How does a protein grip a surface where greasy side chains lie among charged lysines and the polar backbone of strands and loops? Covering such a patch displaces water, and any polar group that gets buried needs a new partner. The target here is an 8-oxo-dGTP diphosphatase from Prolixibacteraceae, and the binder is a nanobody. All structures are computed, and so is every verdict on whether binding rises, falls or holds; nothing was measured.

Target: MIQVTCAIIIHQGKILVAQNNESSDHPFQWEFPGGKIKSGETEEACIVREIAEELNLTVKVVEALTPVEHNYKIKAIRLIPFVCELISGKIKLNDHNAVKWVTIDELDELDLAGADKVLMQLAENRDRLKKYAGKKMH

Starting nanobody: QVQLVESGGGLVQPGGSLRLSCVDSRSIIGLSEANWYRQAPGKERELVAALDIVGGTEYADSVKGRFTISRDNAKNTVYLQMRDLKPEDTAVYYCNLQGEGKRGEEPWGQGTQVTVSS

Predicted starting complex, target first:
Amino acid sequence: MIQVTCAIIIHQGKILVAQNNESSDHPFQWEFPGGKIKSGETEEACIVREIAEELNLTVKVVEALTPVEHNYKIKAIRLIPFVCELISGKIKLNDHNAVKWVTIDELDELDLAGADKVLMQLAENRDRLKKYAGKKMH
Amino acid sequence: QVQLVESGGGLVQPGGSLRLSCVDSRSIIGLSEANWYRQAPGKERELVAALDIVGGTEYADSVKGRFTISRDNAKNTVYLQMRDLKPEDTAVYYCNLQGEGKRGEEPWGQGTQVTVSS
């Protein structure tokens, strides 16, 4: 089981999604950006590092959501999601083909990678994410 | 297909003011870095003003204190308010948004001409 972190980056009520490039294991599918945890690295440190490397953004972890497990033909992964707040930076696509800012409902219209789709099918994850995206708090 | 449309240019006397607008159909202006560039005939395109995705601003030294970049997310519009215009401000002005889209693509609008002349 491979441990992979991902960032659900929130800014102004919308969610950043990134499209895998042609060379990816999941070409042109959309994902929450992230990566594998390095030896001696916390999950939170991993996310901050991966987002800086892939997108040139500085983020702050706000909340961990419920991980999911997904079987890709050869490998199984555990996808560990973090809600992140955008702090600074200028988006630069170092690893991805494209990025898009979407609402929660718009996620259902995207061709998400398998694990990312399962992540968003969990009601508890969607409910907790609604606190940050698409609706004003009263 | 996304289209950026600049407007608000024109002929103005030295010391005058203009407000340029950049409208984006994607409703992503608040989620993007917004930039204004200008290009005078025979010169390279230069950055004039930038508004980053968290609201910070930067200006070229030649326009600092005279130009103000801002945005109105409800109208999907970025503005460049230009005051105390000088003949050297004569150029075609372009807006540019970075925050959504494909790698290596920087969509440009058609630009709007600003001419400062007595």

Numbering is sequential along each chain and follows no antibody scheme. Mutations are always in the binder, and each step is compared with the working design, the best so far.

Step 1. Binder Arg103, in CDR3, rests on target Leu93 and makes a backbone hydrogen bond with target Asn97. With Arg103Val, is the binder predicted to become less sticky?

Prediction: No, stickier, and the mutation is kept. Val103 lacks that hydrogen bond but contacts both Ile91 and Leu93 of the target, while binder Ile53 gains target His11 and Ile91. A compact nonpolar side chain probably suits this greasy patch better than a long charged one.

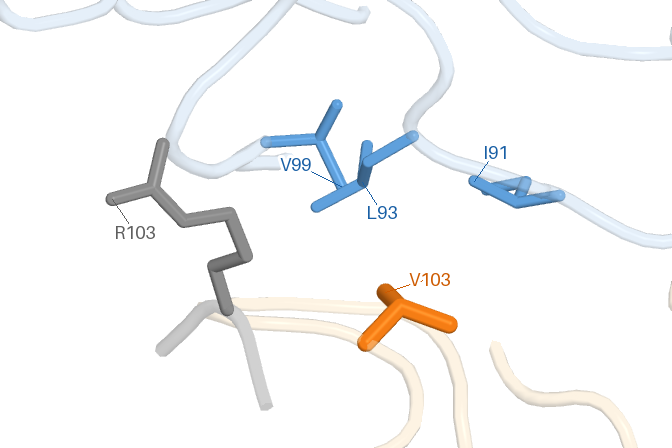
Arg103Val near target Ile91, Leu93 and Val99, with the old side chain gray, the new one orange and target residues blue. In every panel, a dashed line is a polar contact in that particular model; the discussion ignores those that don't recur across predictions.

Step 2. Binder Leu31 (CDR1) lies against target His11, Lys14 and Trp101. Binder Ile53 (CDR2) touches target His11, Leu86 and Ile91, and binder Gly101 (CDR3) pairs backbones with target Val99. How would you characterise the computed effect of Leu31Pro/Ile53Leu/Gly101Val?

Prediction: Unfavourable; binding suffers, and the working design stands. The variant finds no reliable placement, so its contacts cannot explain the loss.

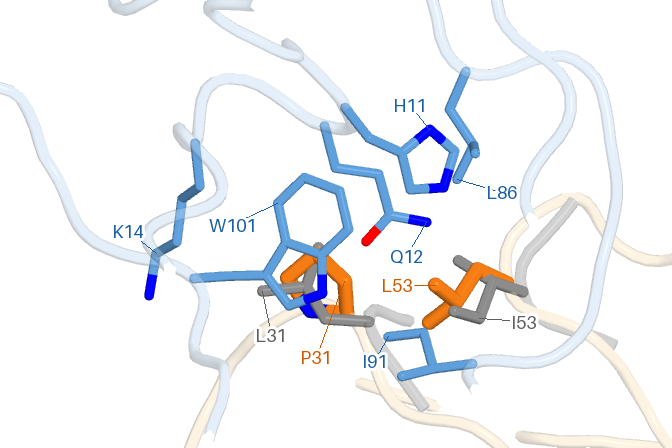
Ile53Leu and Leu31Pro near target His11, Lys14, Leu86 and Trp101.

Step 3. Binder Leu31 and Gly101 sit as before, and the backbone of binder Gly99 hydrogen-bonds to target Trp101. Should you expect Leu31Pro/Gly99Ser/Gly101Val to leave binding intact, or change it?

Prediction: Change it for the better, and all three carry forward. Pro31 keeps leucine's partners and adds target Gln12, while Ser99 only grazes the target. Binder Val101 retains the backbone pairing and covers target Ile91, Leu93 and Val99, plausibly filling space that glycine left empty. Two of these mutations also appeared in step 2, so their context evidently matters.

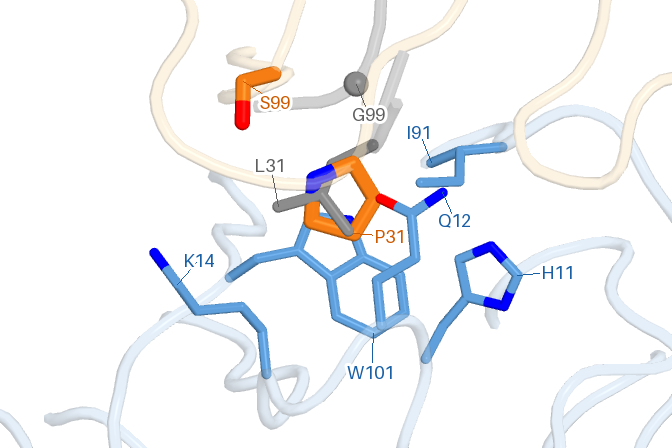
Leu31Pro and Gly99Ser near target His11, Gln12, Lys14 and Trp101.

Step 4. Binder Glu33 (CDR1) forms a salt bridge with target Lys90 and hydrogen-bonds to the target's Ile91 backbone. In CDR2, Asp52 touches target Gly89, and Val54 covers target His11, Leu86, Ile87 and Ser88. Does Glu33Asp/Asp52His/Val54Ser strengthen or weaken the modelled complex?

Prediction: It weakens it greatly and is dropped. No dependable pose emerges. Aspartate may be too short for glutamate's bonds, and serine gives up nonpolar surface, but the causes cannot be separated.

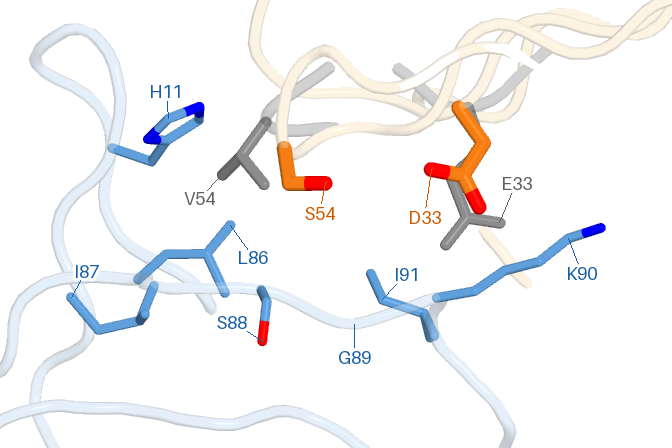
Val54Ser and Glu33Asp near target Leu86, Ile87, Lys90 and Ile91.

Step 5. Binder Ile53 now nestles against target His11, Leu86 and Trp101. Does Ile53Leu make the modelled binder less sticky?

Prediction: No, about equally sticky, so isoleucine stays. Leu53 touches target Leu86 and Ile91, and its backbone hydrogen-bonds to target His11. The two isomers seem to trade comparable contacts, which suggests that this mutation's part in step 2 depended on its surroundings.

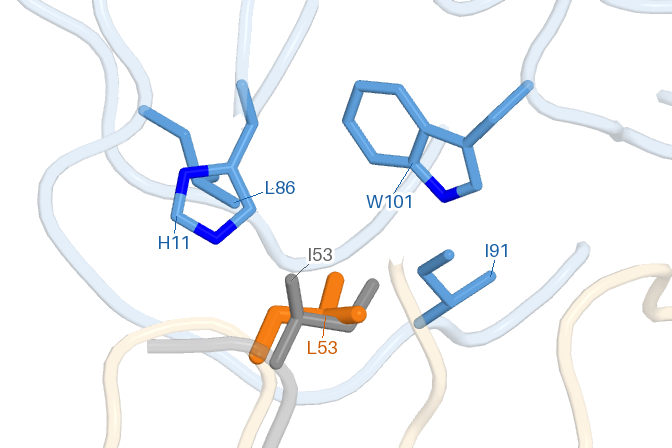
Ile53Leu near target His11, Leu86, Ile91 and Trp101.

Step 6. Binder Glu33 and Asn35 both bond to target Lys90, while binder Ile53 and Val54 share target His11 and Leu86. What is the expected effect of Glu33Ser/Asn35Phe/Ile53Gly/Val54Thr?

Prediction: Strongly unfavourable, and the variant is discarded. It has no settled position on the target, perhaps because it strips away the lysine's partners and much of CDR2's nonpolar bulk together.

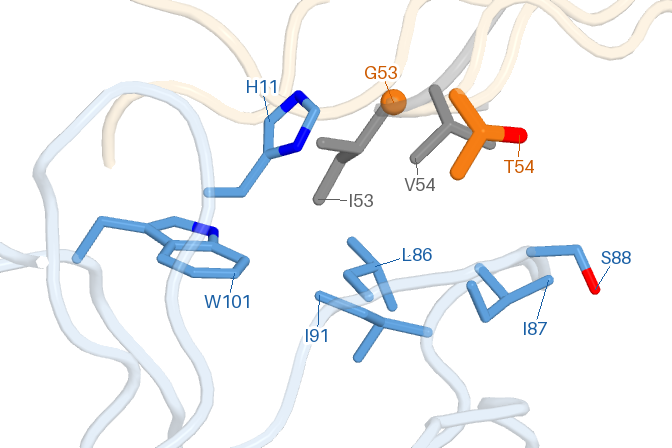
Ile53Gly and Val54Thr, overlaid on the earlier pose, near target His11, Leu86 and Ile87.

Step 7. Binder Gly30 brushes target Gln12 and Lys14, Pro31 lies against those two plus target His11 and Trp101, and binder Ala50 touches target Lys90. Should you expect Gly30Trp/Pro31Trp/Ala50Gln to preserve binding or alter it?

Prediction: Alter it, much for the worse; none is kept. Both tryptophans reach target Met137 and Gln50 hydrogen-bonds to target Lys90, but binder Asn35 loses that lysine and Val103 loses target Leu93. The bulky rings may shift the binder, buying new contacts at the cost of better ones.

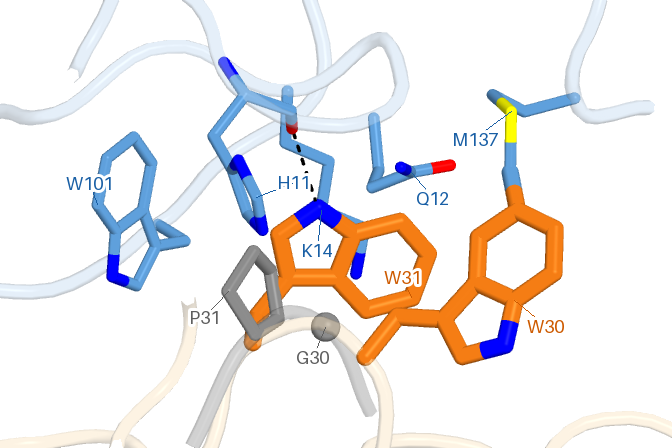
Pro31Trp and Gly30Trp near target His11, Gln12, Trp101 and Met137.

Step 8. Binder Asp52 and Val54 lie along the target's Leu86 to Gly89 stretch. Binder Ser99 skims target Trp101 and its neighbours, and binder Glu100 leans on target Lys100. Is Asp52Glu/Val54Pro/Ser99Phe/Glu100Thr predicted to strengthen or weaken the complex?

Prediction: It weakens it severely and is set aside. No trustworthy arrangement is found, and with CDR2 and CDR3 both altered, no single mutation can be blamed.

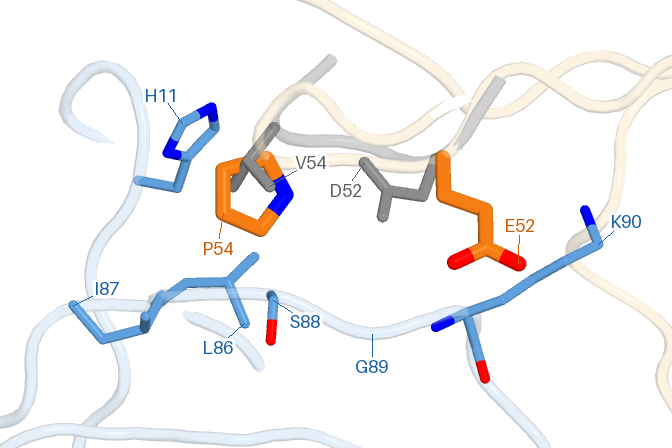
Val54Pro and Asp52Glu, overlaid on the earlier pose, near target Leu86, Ile87, Gly89 and Lys90.

Step 9. Binder Gly30 and Ser99 make only glancing contacts, whereas binder Val54 sits firmly on target His11 and Leu86 through Ser88. With Gly30Leu/Val54Pro/Ser99Thr, would you predict a less sticky binder?

Prediction: Yes, far less sticky, with no convincing pose, so the working design is unchanged. Proline at 54, shared with step 8, may distort CDR2, though it is never tested alone.

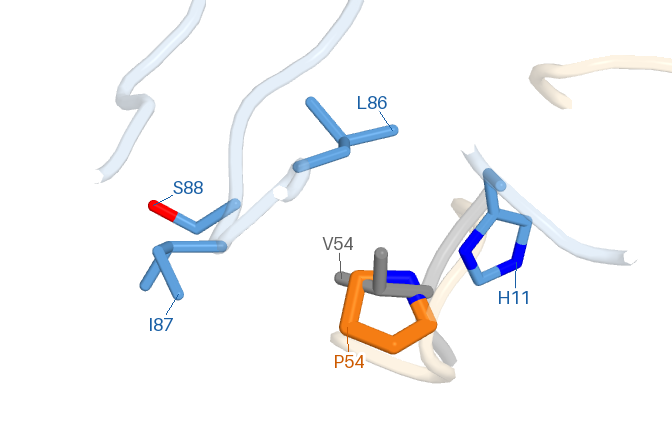
Val54Pro, overlaid on the earlier pose, near target His11, Leu86, Ile87 and Ser88.

Step 10. Binder Ile29 grazes target Lys14, and binder Gly56 has no lasting contact. Binder Glu33 holds target Lys90 and Ile91, with Asn35 also hydrogen-bonding to that lysine. How would you characterise the computed effect of Ile29Leu/Glu33Phe/Asn35Asp/Gly56Asn?

Prediction: Favourable; binding improves, and all four are adopted. Phe33 lies on target Lys90 and Ile91, while Asp35 takes over the salt bridge. Leu29's backbone bonds to target Lys14, Asn56 brushes target Ile87 and Ser88, and binder Ile53 pairs backbones with target Gly89. Relocating the negative charge may be what frees position 33 to be nonpolar.

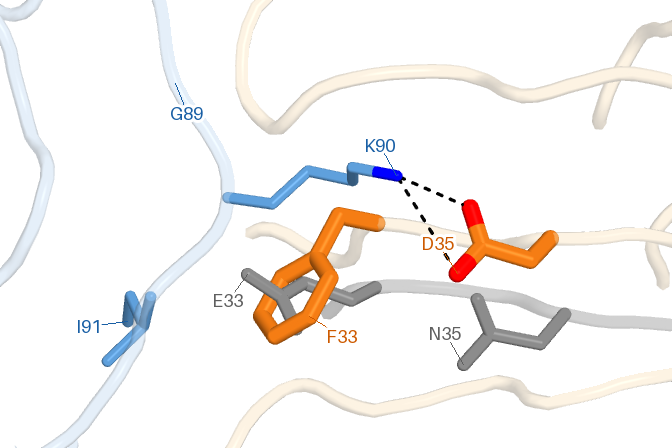
Glu33Phe and Asn35Asp near target Gly89, Lys90 and Ile91.

Step 11. Binder Glu100 rests against target Lys100. Should you expect Glu100Leu to leave binding intact?

Prediction: No, it changes much for the worse, and glutamate stays. The binder no longer docks reliably. The old contact alone hardly explains so large a loss; although no salt bridge was modelled, a negative charge beside the lysine may matter.

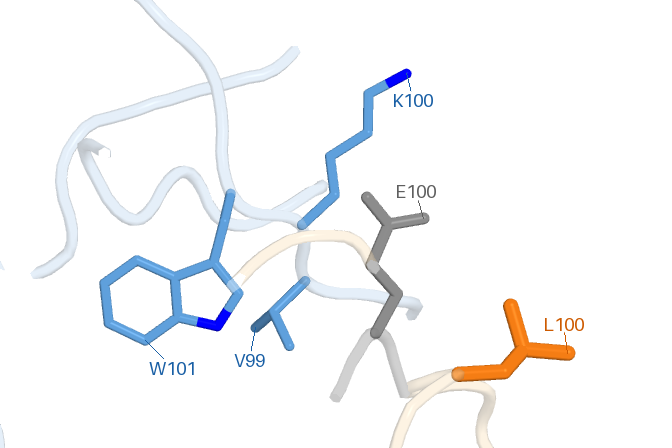
Glu100Leu, overlaid on the earlier pose, near target Val99, Lys100 and Trp101.

Step 12. Binder Phe33 covers target Lys90 and Ile91, and binder Ala50 skims that lysine. Binder Val103 touches target Leu93 and now pairs backbones with target Asn97. Does Phe33Gln/Ala50Gly/Val103Ile strengthen or weaken the modelled complex?

Prediction: It strengthens it and becomes the working design. Gln33 keeps the packing and restores the hydrogen bond to the target's Ile91 backbone, while Ile103 retains valine's contacts. Gly50 still just grazes target Lys90, but binder Glu58 gains a salt bridge there, possibly using the vacated room. The credit cannot be divided.

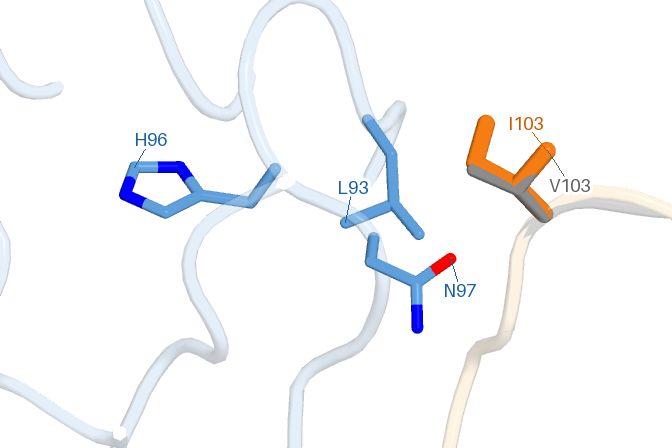
Val103Ile near target Leu93, His96 and Asn97.

Step 13. Binder Asp35 forms a salt bridge with target Lys90, while binder Leu29 and Leu51 lightly touch target Lys14 and Lys90, respectively. Is the Leu29Gly/Asp35Val/Leu51Ile variant expected to be less sticky?

Prediction: Yes, much less, and it is rejected. No stable placement appears. Losing the salt bridge is a likely contributor, though the other mutations could also reshape the loops.

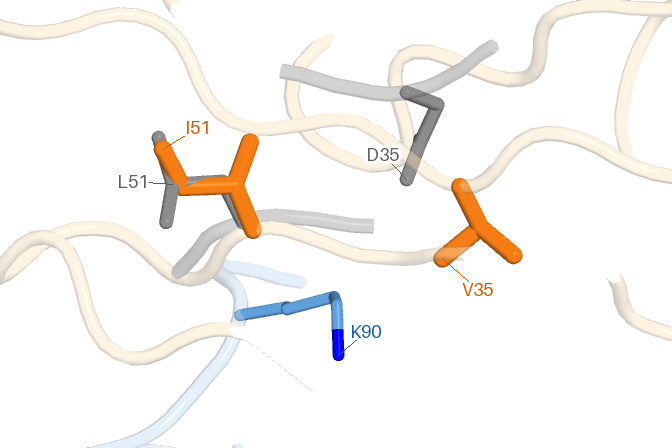
Asp35Val and Leu51Ile near target Lys90.

Step 14. Binder Pro31 and Ile53 share target His11 and Trp101, with Ile53 also on target Leu86 and Ile91. Binder Asp35 pairs with target Lys90, and binder Lys102 touches target Ala98. What is the predicted effect of Pro31Asn/Asp35Trp/Ile53Phe/Lys102Tyr?

Prediction: Very unfavourable, so nothing carries forward. The variant lacks a credible pose. Three new aromatic side chains may crowd the interface, and the Asp35 charge is again missing.

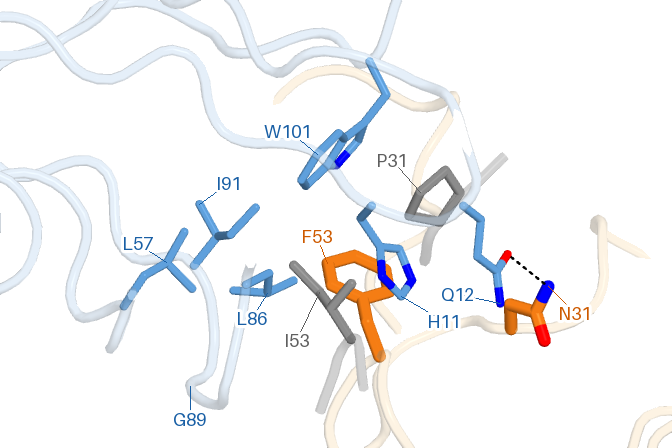
Ile53Phe and Pro31Asn near target His11, Leu86, Ile91 and Trp101.

Step 15. Binder Gln33 and Asp52 hydrogen-bond to the target backbone at Ile91 and Gly89, respectively. Binder Asn56 brushes target Ile87 and Ser88, and binder Val101 covers target Ile91, Leu93 and Val99. Should you expect Gln33Tyr/Asp52Gln/Asn56Val/Val101Met to preserve binding or change it?

Prediction: Change it, greatly for the worse; the working design remains. Gln52 and Met101 keep their predecessors' contacts, and Val56 has no steady partner. Tyr33 loses target Ile91, while binder Ile53 loses both that residue and its backbone bond to target Gly89. The grip on this target loop appears to loosen.

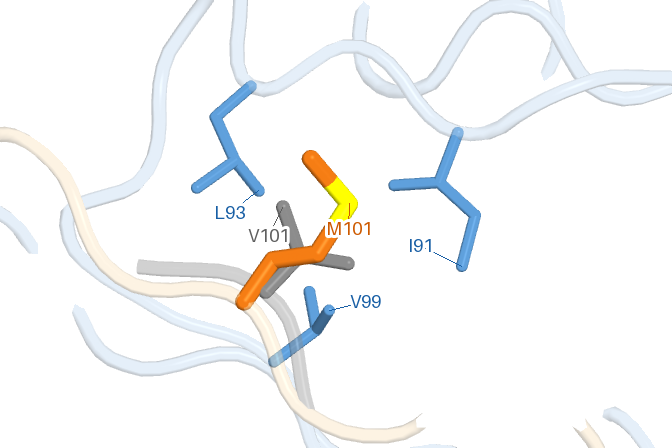
Val101Met near target Ile91, Leu93 and Val99.

The best design overall comes from step 12. It is predicted to bind far better than the start, although its modelled interface is only moderately certain.

Final nanobody: QVQLVESGGGLVQPGGSLRLSCVDSRSILGPSQADWYRQAPGKERELVAGLDIVGNTEYADSVKGRFTISRDNAKNTVYLQMRDLKPEDTAVYYCNLQSEVKIGEEPWGQGTQVTVSS

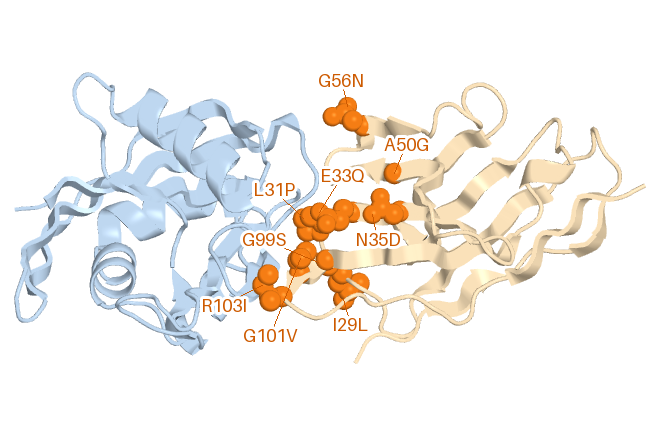
The whole final complex, with the target pale blue, the binder pale orange and side chains that differ from the start as orange spheres.

What does this target want? The predictions favor compact nonpolar side chains on two patches: binder Pro31, Ile53 and Val54 around target His11, Leu86 and Trp101, and binder Val101 and Ile103 around target Ile91, Leu93 and Val99. Between them, target Lys90 is best met by acidic partners, binder Asp35 and Glu58. The target's backbone offers hydrogen bonds at Gly89, Ile91, Asn97 and Val99, taken up by binder positions 52 and 53, 33, 103 and 101, respectively.

The predictions also favor keeping binder Glu100 beside target Lys100, where leucine alone was enough to cause a large loss. They argue against tryptophans at binder positions 30 and 31, nonpolar residues at 35, and serine, threonine or proline at 54, though these warnings rest on combined mutations.